# Substitutions in a nanobody designed against a HicB family antitoxin

The target was a type II toxin-antitoxin system HicB family antitoxin from Bacteroidota.

Target sequence: MKKTITVTIERNEDAFFAYTAQIDGCTAGGFTFDEVKTNIEEMIGLCIDEDMSLAKEYSRGYRLNFEVDLGSVFKLLPEVNISSLAKLAGMNPGLLRQYASGAKRASEEQAGKINMAISTLANKLNSLRLTGW

Starting nanobody (VHH), numbered sequentially: EVQLVESGGGLVQPGGSLRLSCAASGFTFSGFDMSWVRQAPGKGLEWVAVIEFFRGRTDYVDSVKGRFTISRDNAKKSLYLQMNSLRAEDTAVYYCARTAYSRRRRRLRGDVRGQGTLVTVSS

Predicted structure:
Amino acid sequence: MKKTITVTIERNEDAFFAYTAQIDGCTAGGFTFDEVKTNIEEMIGLCIDEDMSLAKEYSRGYRLNFEVDLGSVFKLLPEVNISSLAKLAGMNPGLLRQYASGAKRASEEQAGKINMAISTLANKLNSLRLTGW
Amino acid sequence: EVQLVESGGGLVQPGGSLRLSCAASGFTFSGFDMSWVRQAPGKGLEWVAVIEFFRGRTDYVDSVKGRFTISRDNAKKSLYLQMNSLRAEDTAVYYCARTAYSRRRRRLRGDVRGQGTLVTVSS
């Protein structure tokens, strides 16, 4: 049975950051979500190849499970009302509060729903500009 | 293909200074922790300094703390090591590496690929 390596993805203003609890010190960054996924996959491979204990532990292979710490995203958006955004995303407001606080990590699918809601808000903000600008 | 090219080594007197450079290509430089490791004549590899990509935090082996400074320029895809107050025991070939670094355990796994740059500290 293949072991699962859980990767947590977060971001700051500039970039995405990925790490895993199963391999201490194994981190990577990127400027897009896909880039950081590719980079952490490469770093996981490097770590396993260069550490005989890890090579033994993962000798039968492994699979990756990606999770998103949306708390890192909502720290950048204090202007956004969580309950209102949850409604826009079609998501339970209590659940979104758990993601926004970092109490719970989101799947890629759930993070995608939130990303689409944020995009919808951005489009709405752009279309509702006050006059003449 | 991942390439790391070290430069800036040379012969220097004790107490002198050198600045090492590492040019990186073939990977997203800004997305990885980076380190300097060294190999003294007839010895194994010893990590020297590490710089994190995310928070920019640094760490050093105790023997170089206060004398060496690691830095990076992500736009130039370059890593640097400023070495001051050099001592004879700093004589080594210096390599740069992509790095998995555990600050908590002070353990480093590095991908050493370049030919290195020789630093000789001698009267």

All structures and outcomes described here were computed, and none was verified by measurement.

## Round 1

With Phe32→Arg in the binder's CDR1, engagement was predicted to be severely impaired. Phe32 had rested against the target's helical residues Asn39 and Met43, whereas the variant could not be placed reliably. A charged group was probably a poor replacement for a nonpolar ring beside methionine, and the starting design remained the parent.

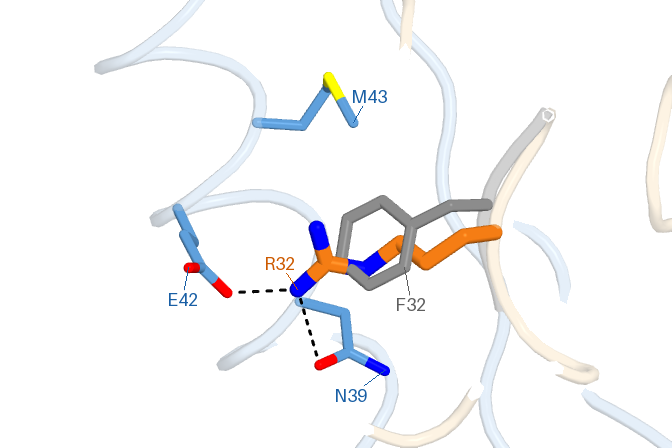
Phe32→Arg near target Asn39, Glu42 and Met43, with the old side chain gray, the new one orange and target residues blue. These views use one predicted model apiece and draw its polar contacts as dashes; only those that persist from model to model count as bonds in the text.

## Round 2

The variant combining Phe53→Ala in CDR2 with Thr99→Ser and Arg105→Gly in CDR3 was predicted to associate far less readily than the parent. Phe53 had covered target Phe17, Thr27, Ala28 and Gly29, Thr99 had grazed target Met43, and Arg105 had formed a salt bridge with target Asp24. No dependable binding geometry emerged. Removing the ring from the target's strands was a plausible cause, although no substitution was tested alone.

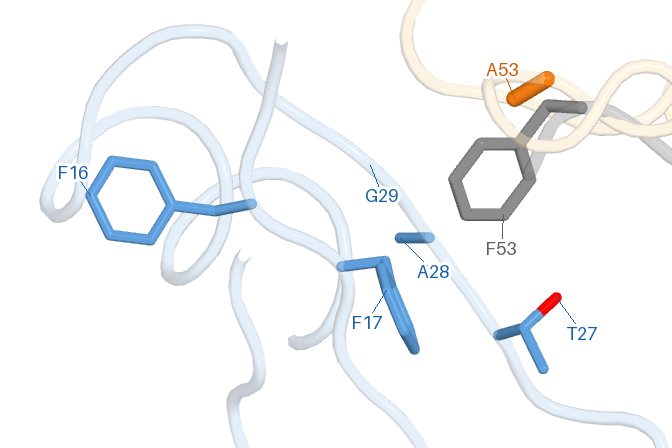
Phe53→Ala near target Phe17, Thr27, Ala28 and Gly29.

## Round 3

For Arg109→Phe in CDR3, binding was expected to fall sharply. Arg109 had hydrogen-bonded to the backbone of target Asp24, lain against target Cys47 and paired with target Asp51. Phenylalanine could supply neither the hydrogen bond nor the charge, which may explain why the variant's placement was uncertain.

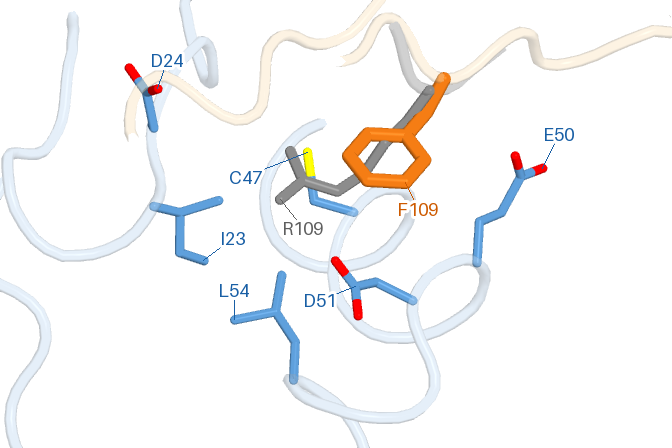
Arg109→Phe, overlaid on the parent's pose, near target Asp24, Cys47, Glu50 and Asp51.

## Round 4

The computed consequence of Asp111→Leu in CDR3 was greatly strengthened binding. Asp111 had touched target Leu46 while holding its negative charge close to target Glu50. Leucine only brushed that glutamate, so relief of repulsion was a likelier explanation than added packing by its side chain.

Binder Arg109 also gained a salt bridge to target Glu50, and binder Ala100 reached target Thr27, although binder Tyr101 lost its backbone hydrogen bond to target Gly25. This variant became the parent.

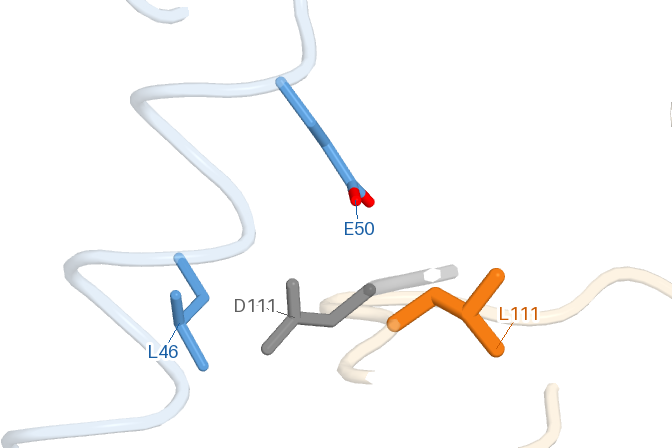
Asp111→Leu beside target Leu46 and Glu50.

## Round 5

Phe32→Thr in CDR1, together with Ser102→Glu and Gly110→Asn in CDR3, was predicted to be a major setback. Threonine did not maintain the ring's contacts with target Asn39 and Met43. Glu102 replaced a hydrogen bond to target Asp24 with a nearby like charge, and Asn110 lost glycine's backbone hydrogen bond to target Glu50. Any of these could have contributed, and none was retained.

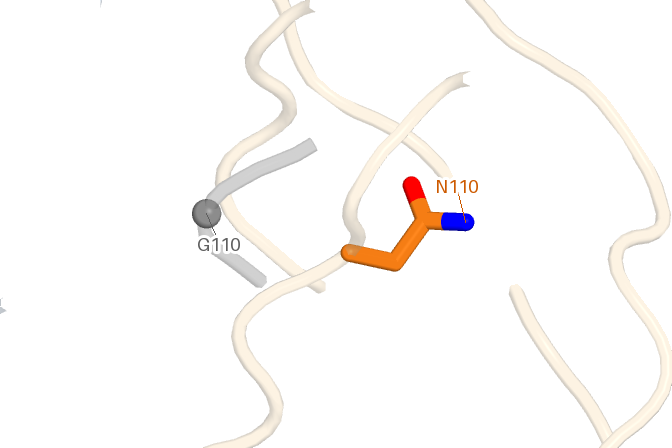
Gly110→Asn, with the parent overlaid on the variant's pose and no target residue near enough to be drawn.

## Round 6

When the binder took on Ser30→Phe in CDR1, Phe54→Trp in CDR2 and Ala100→Gly in CDR3, its modelled engagement was enhanced. Phe30 kept serine's contact with target Phe31 and added target Ala15. The larger ring of Trp54 retained target Arg11, Asn12 and Phe17 while extending to target Ala15 and Phe16.

Gly100 only skimmed target Thr27 and Met43, where alanine had packed, but its neighbour Tyr101 recovered the backbone bond to target Gly25. Binder Thr28 also gained a hydrogen bond to target Asn39. Broader aromatic coverage and a more flexible loop may both have helped, and all three substitutions were carried forward.

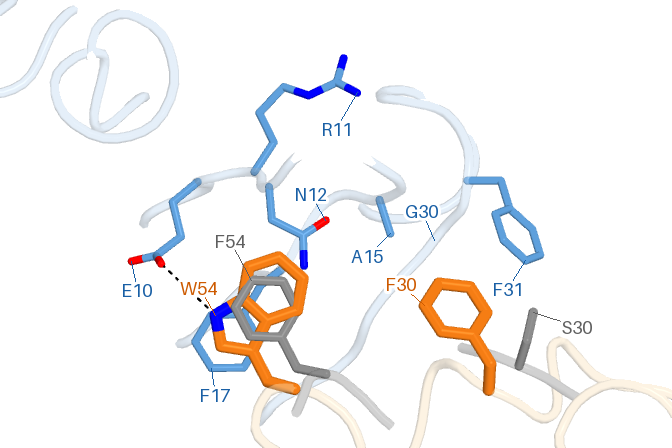
Phe54→Trp and Ser30→Phe among target Arg11, Asn12, Ala15, Phe17 and Phe31.

## Round 7

A variant carrying Thr28→His in CDR1, Trp54→Met and Gly110→Ile was predicted to associate much less readily than the parent. Histidine preserved threonine's hydrogen bonds to target Glu35 and Asn39. Methionine, however, kept only target Phe17 from the broad patch beneath tryptophan, and Ile110 lost the backbone bond to target Glu50. The contacts therefore implicated positions 54 and 110, without separating their effects.

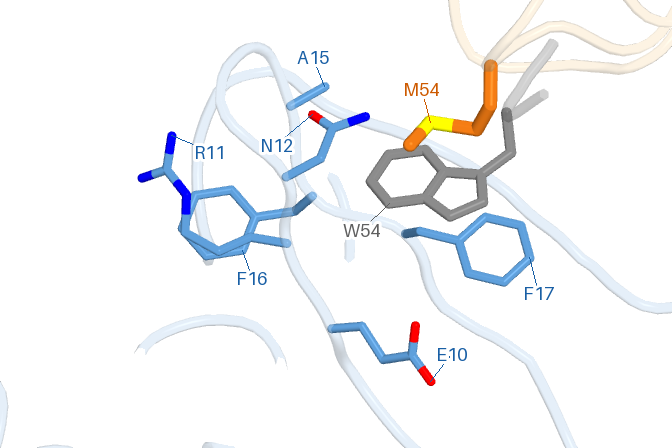
Trp54→Met near target Arg11, Asn12, Ala15, Phe16 and Phe17.

## Round 8

For Arg55→Trp in CDR2, binding was expected to rise. Arginine had made no persistent contact, whereas tryptophan settled against target Phe17, already a partner of binder Phe53 and Trp54. Enclosing this strand residue more fully with aromatic rings probably buried additional nonpolar surface. The variant became the parent.

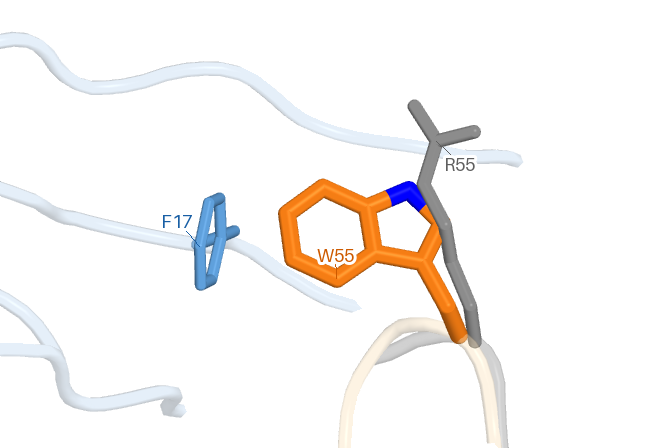
Arg55→Trp beside target Phe17.

## Round 9

The predicted consequence of Phe32→Asn was weakened binding. Where phenylalanine had packed against target Asn39 and Met43, asparagine made only glancing contact with the methionine. Binder Thr28 also lost packing against target Phe31 and Glu35, while binder Val112 reached target Leu46. The smaller, polar side chain apparently could not fill the space left by the ring.

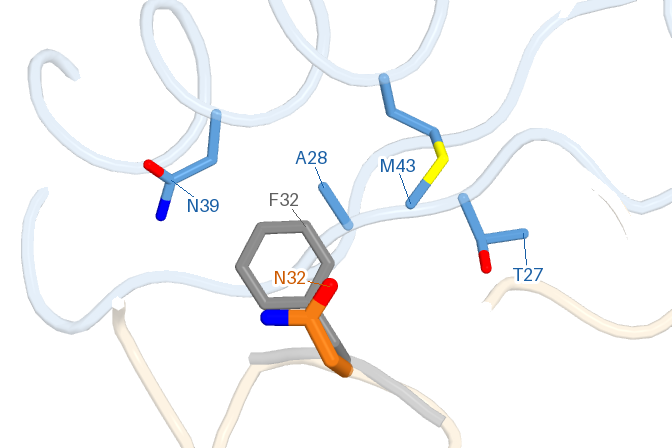
Phe32→Asn near target Thr27, Ala28, Asn39 and Met43.

## Round 10

Combining Phe32→Leu with Arg98→Tyr and Leu111→Asn in CDR3 was a large computed setback. In the parent, Phe32 had contacted target Asn39 and Met43, Arg98 had formed a salt bridge with target Glu42, and the Leu111 backbone had bonded to target Glu50. Neutral tyrosine could not reproduce that salt bridge, but without a reliable model of the complex, the loss could not be assigned to one substitution.

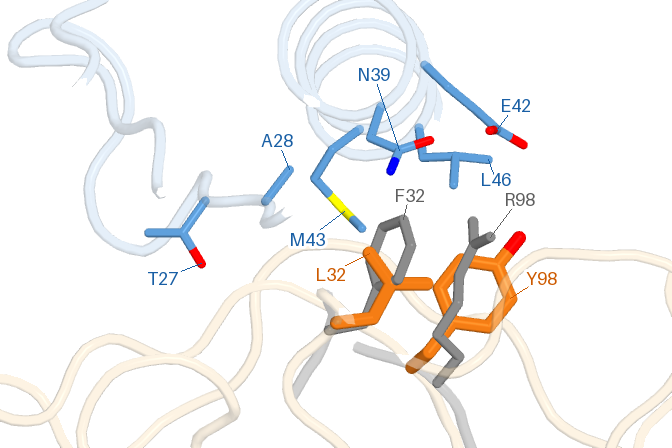
Phe32→Leu and Arg98→Tyr near target Asn39, Glu42, Met43 and Leu46.

## Round 11

With Tyr101→Asp, Ser102→Asn and Leu108→His in CDR3, engagement was predicted to be greatly impaired. Tyr101 had bonded through its backbone to target Gly25, Ser102 had hydrogen-bonded to target Asp24, and Leu108 had lightly touched target Glu50. The variant adopted no convincing bound arrangement. As in round 5, an acidic residue introduced near target Asp24 may have been repelled, although neither round isolated that effect.

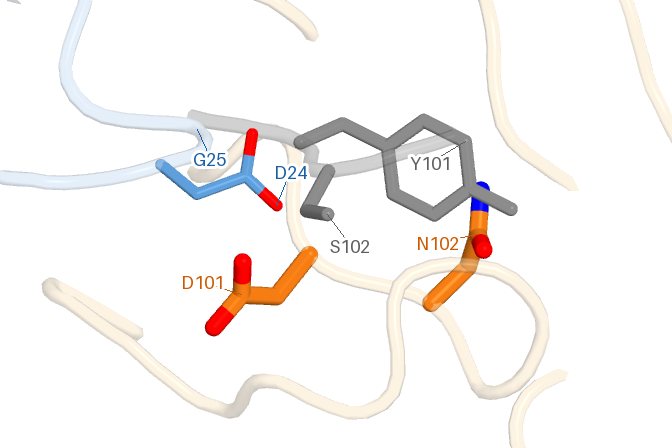
Tyr101→Asp and Ser102→Asn beside target Asp24 and Gly25.

## Round 12

The Trp54→Phe revertant was predicted to associate far less readily than the parent. Phenylalanine still contacted target Arg11, Asn12 and Phe17, but lost target Ala15 and Phe16, along with a hydrogen bond that Trp54 had by then formed to target Glu10. Binder Thr28 also lost its bond to target Asn39. This reversal isolated one substitution from round 6 and suggested that both the size of the indole and its capacity for hydrogen bonding mattered.

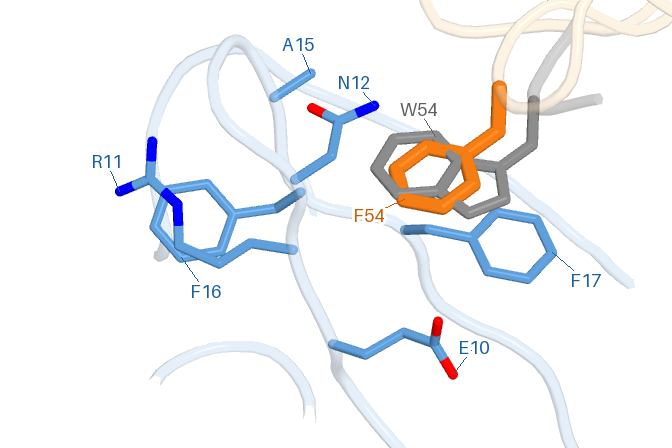
Trp54→Phe near target Glu10, Arg11, Asn12, Ala15, Phe16 and Phe17.

## Round 13

For Phe53→Trp, binding was expected to fall. Both rings lay against target Phe17, Ala28 and Gly29, so the extra bulk reached no new partner. Meanwhile, binder Trp54 lost its bond to target Glu10 and its contacts with target Ala15 and Phe16. The larger ring probably displaced its neighbour, outweighing gains such as a salt bridge between binder Arg109 and target Glu50.

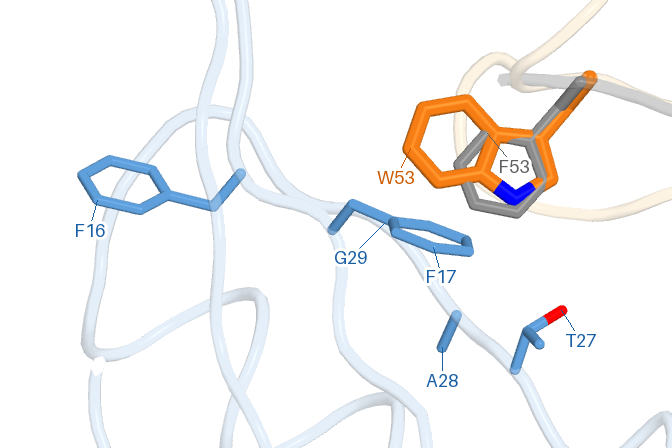
Phe53→Trp near target Phe16, Phe17, Ala28 and Gly29.

## Round 14

The modelled consequence of the reversions Trp54→Phe, Trp55→Arg and Gly100→Ala was weakened binding. Phe54 touched only target Phe17, and Arg55 no longer held on to that residue. Ala100 packed against target Met43 more closely than glycine had, but binder Tyr101 lost its backbone bond to target Gly25. Reduced aromatic coverage probably contributed, although the contacts did not clearly explain why the penalty was milder than for Trp54→Phe alone.

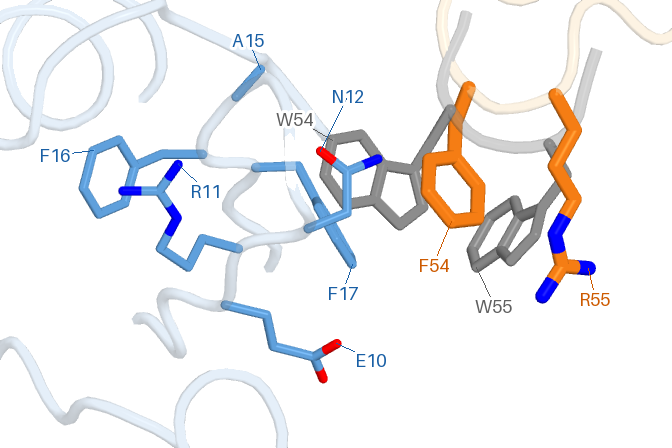
Trp54→Phe and Trp55→Arg near target Glu10, Ala15, Phe16 and Phe17.

## Round 15

Leu111→Val was predicted to make little difference. Both residues bonded to target Glu50 through the backbone, and binder Arg109 gained contact with target Cys47. This supported the inference that removing the negative charge at position 111 mattered more than leucine's exact shape. The parent was kept.

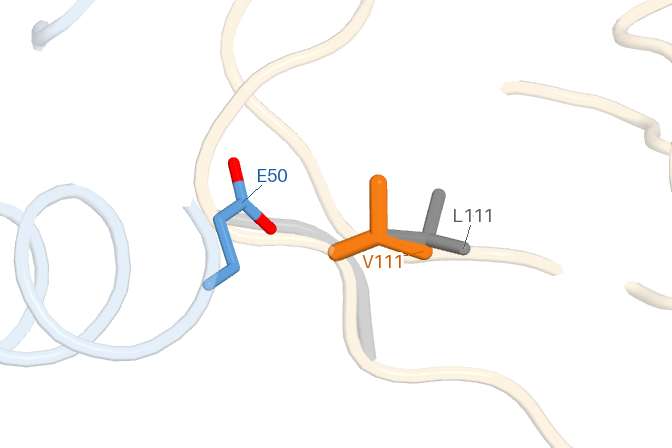
Leu111→Val beside target Glu50.

## Final design and target preferences

The best design arose in round 8 and carried Ser30→Phe, Phe54→Trp, Arg55→Trp, Ala100→Gly and Asp111→Leu. It was predicted to bind far better than the starting nanobody, with a confidently modelled interface.

Final sequence: EVQLVESGGGLVQPGGSLRLSCAASGFTFFGFDMSWVRQAPGKGLEWVAVIEFWWGRTDYVDSVKGRFTISRDNAKKSLYLQMNSLRAEDTAVYYCARTGYSRRRRRLRGLVRGQGTLVTVSS

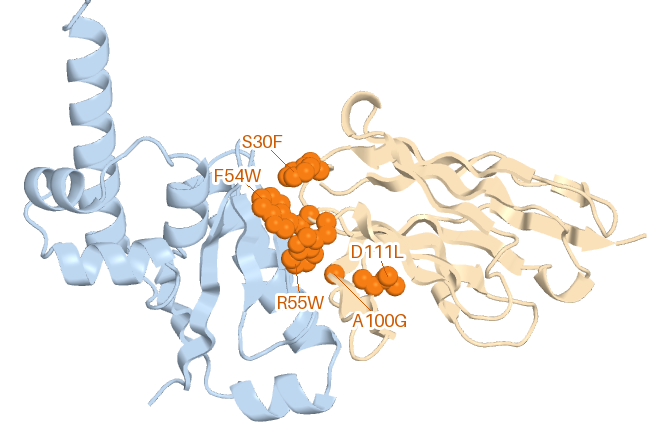
The final complex, with the target pale blue, the binder pale orange and side chains that differ from the start shown as orange spheres.

The predictions favored an aromatic CDR2 around target Phe17, with phenylalanine at binder position 53 and tryptophans at 54 and 55. In CDR1, they favored Phe32 against target Asn39 and Met43. Binder Phe30 added packing and binder Thr28 and Gly31 supplied hydrogen bonds, although their individual contributions were untested.

Against the target's acidic residues, the preferred CDR3 placed Arg98 by target Glu42, Arg107 and Arg109 by target Asp51, and Ser102 by target Asp24. It also used backbone hydrogen bonds, from Tyr101 to target Gly25 and from Gly110 and a leucine or valine at 111 to target Glu50.

The predictions disfavored polar or charged residues at binder position 32, tryptophan at 53, smaller side chains at 54, phenylalanine at 109 and a negative charge at 111. Acidic residues at 101 or 102 and replacements for Gly110 also appeared unfavorable, but only on the evidence of combined substitutions.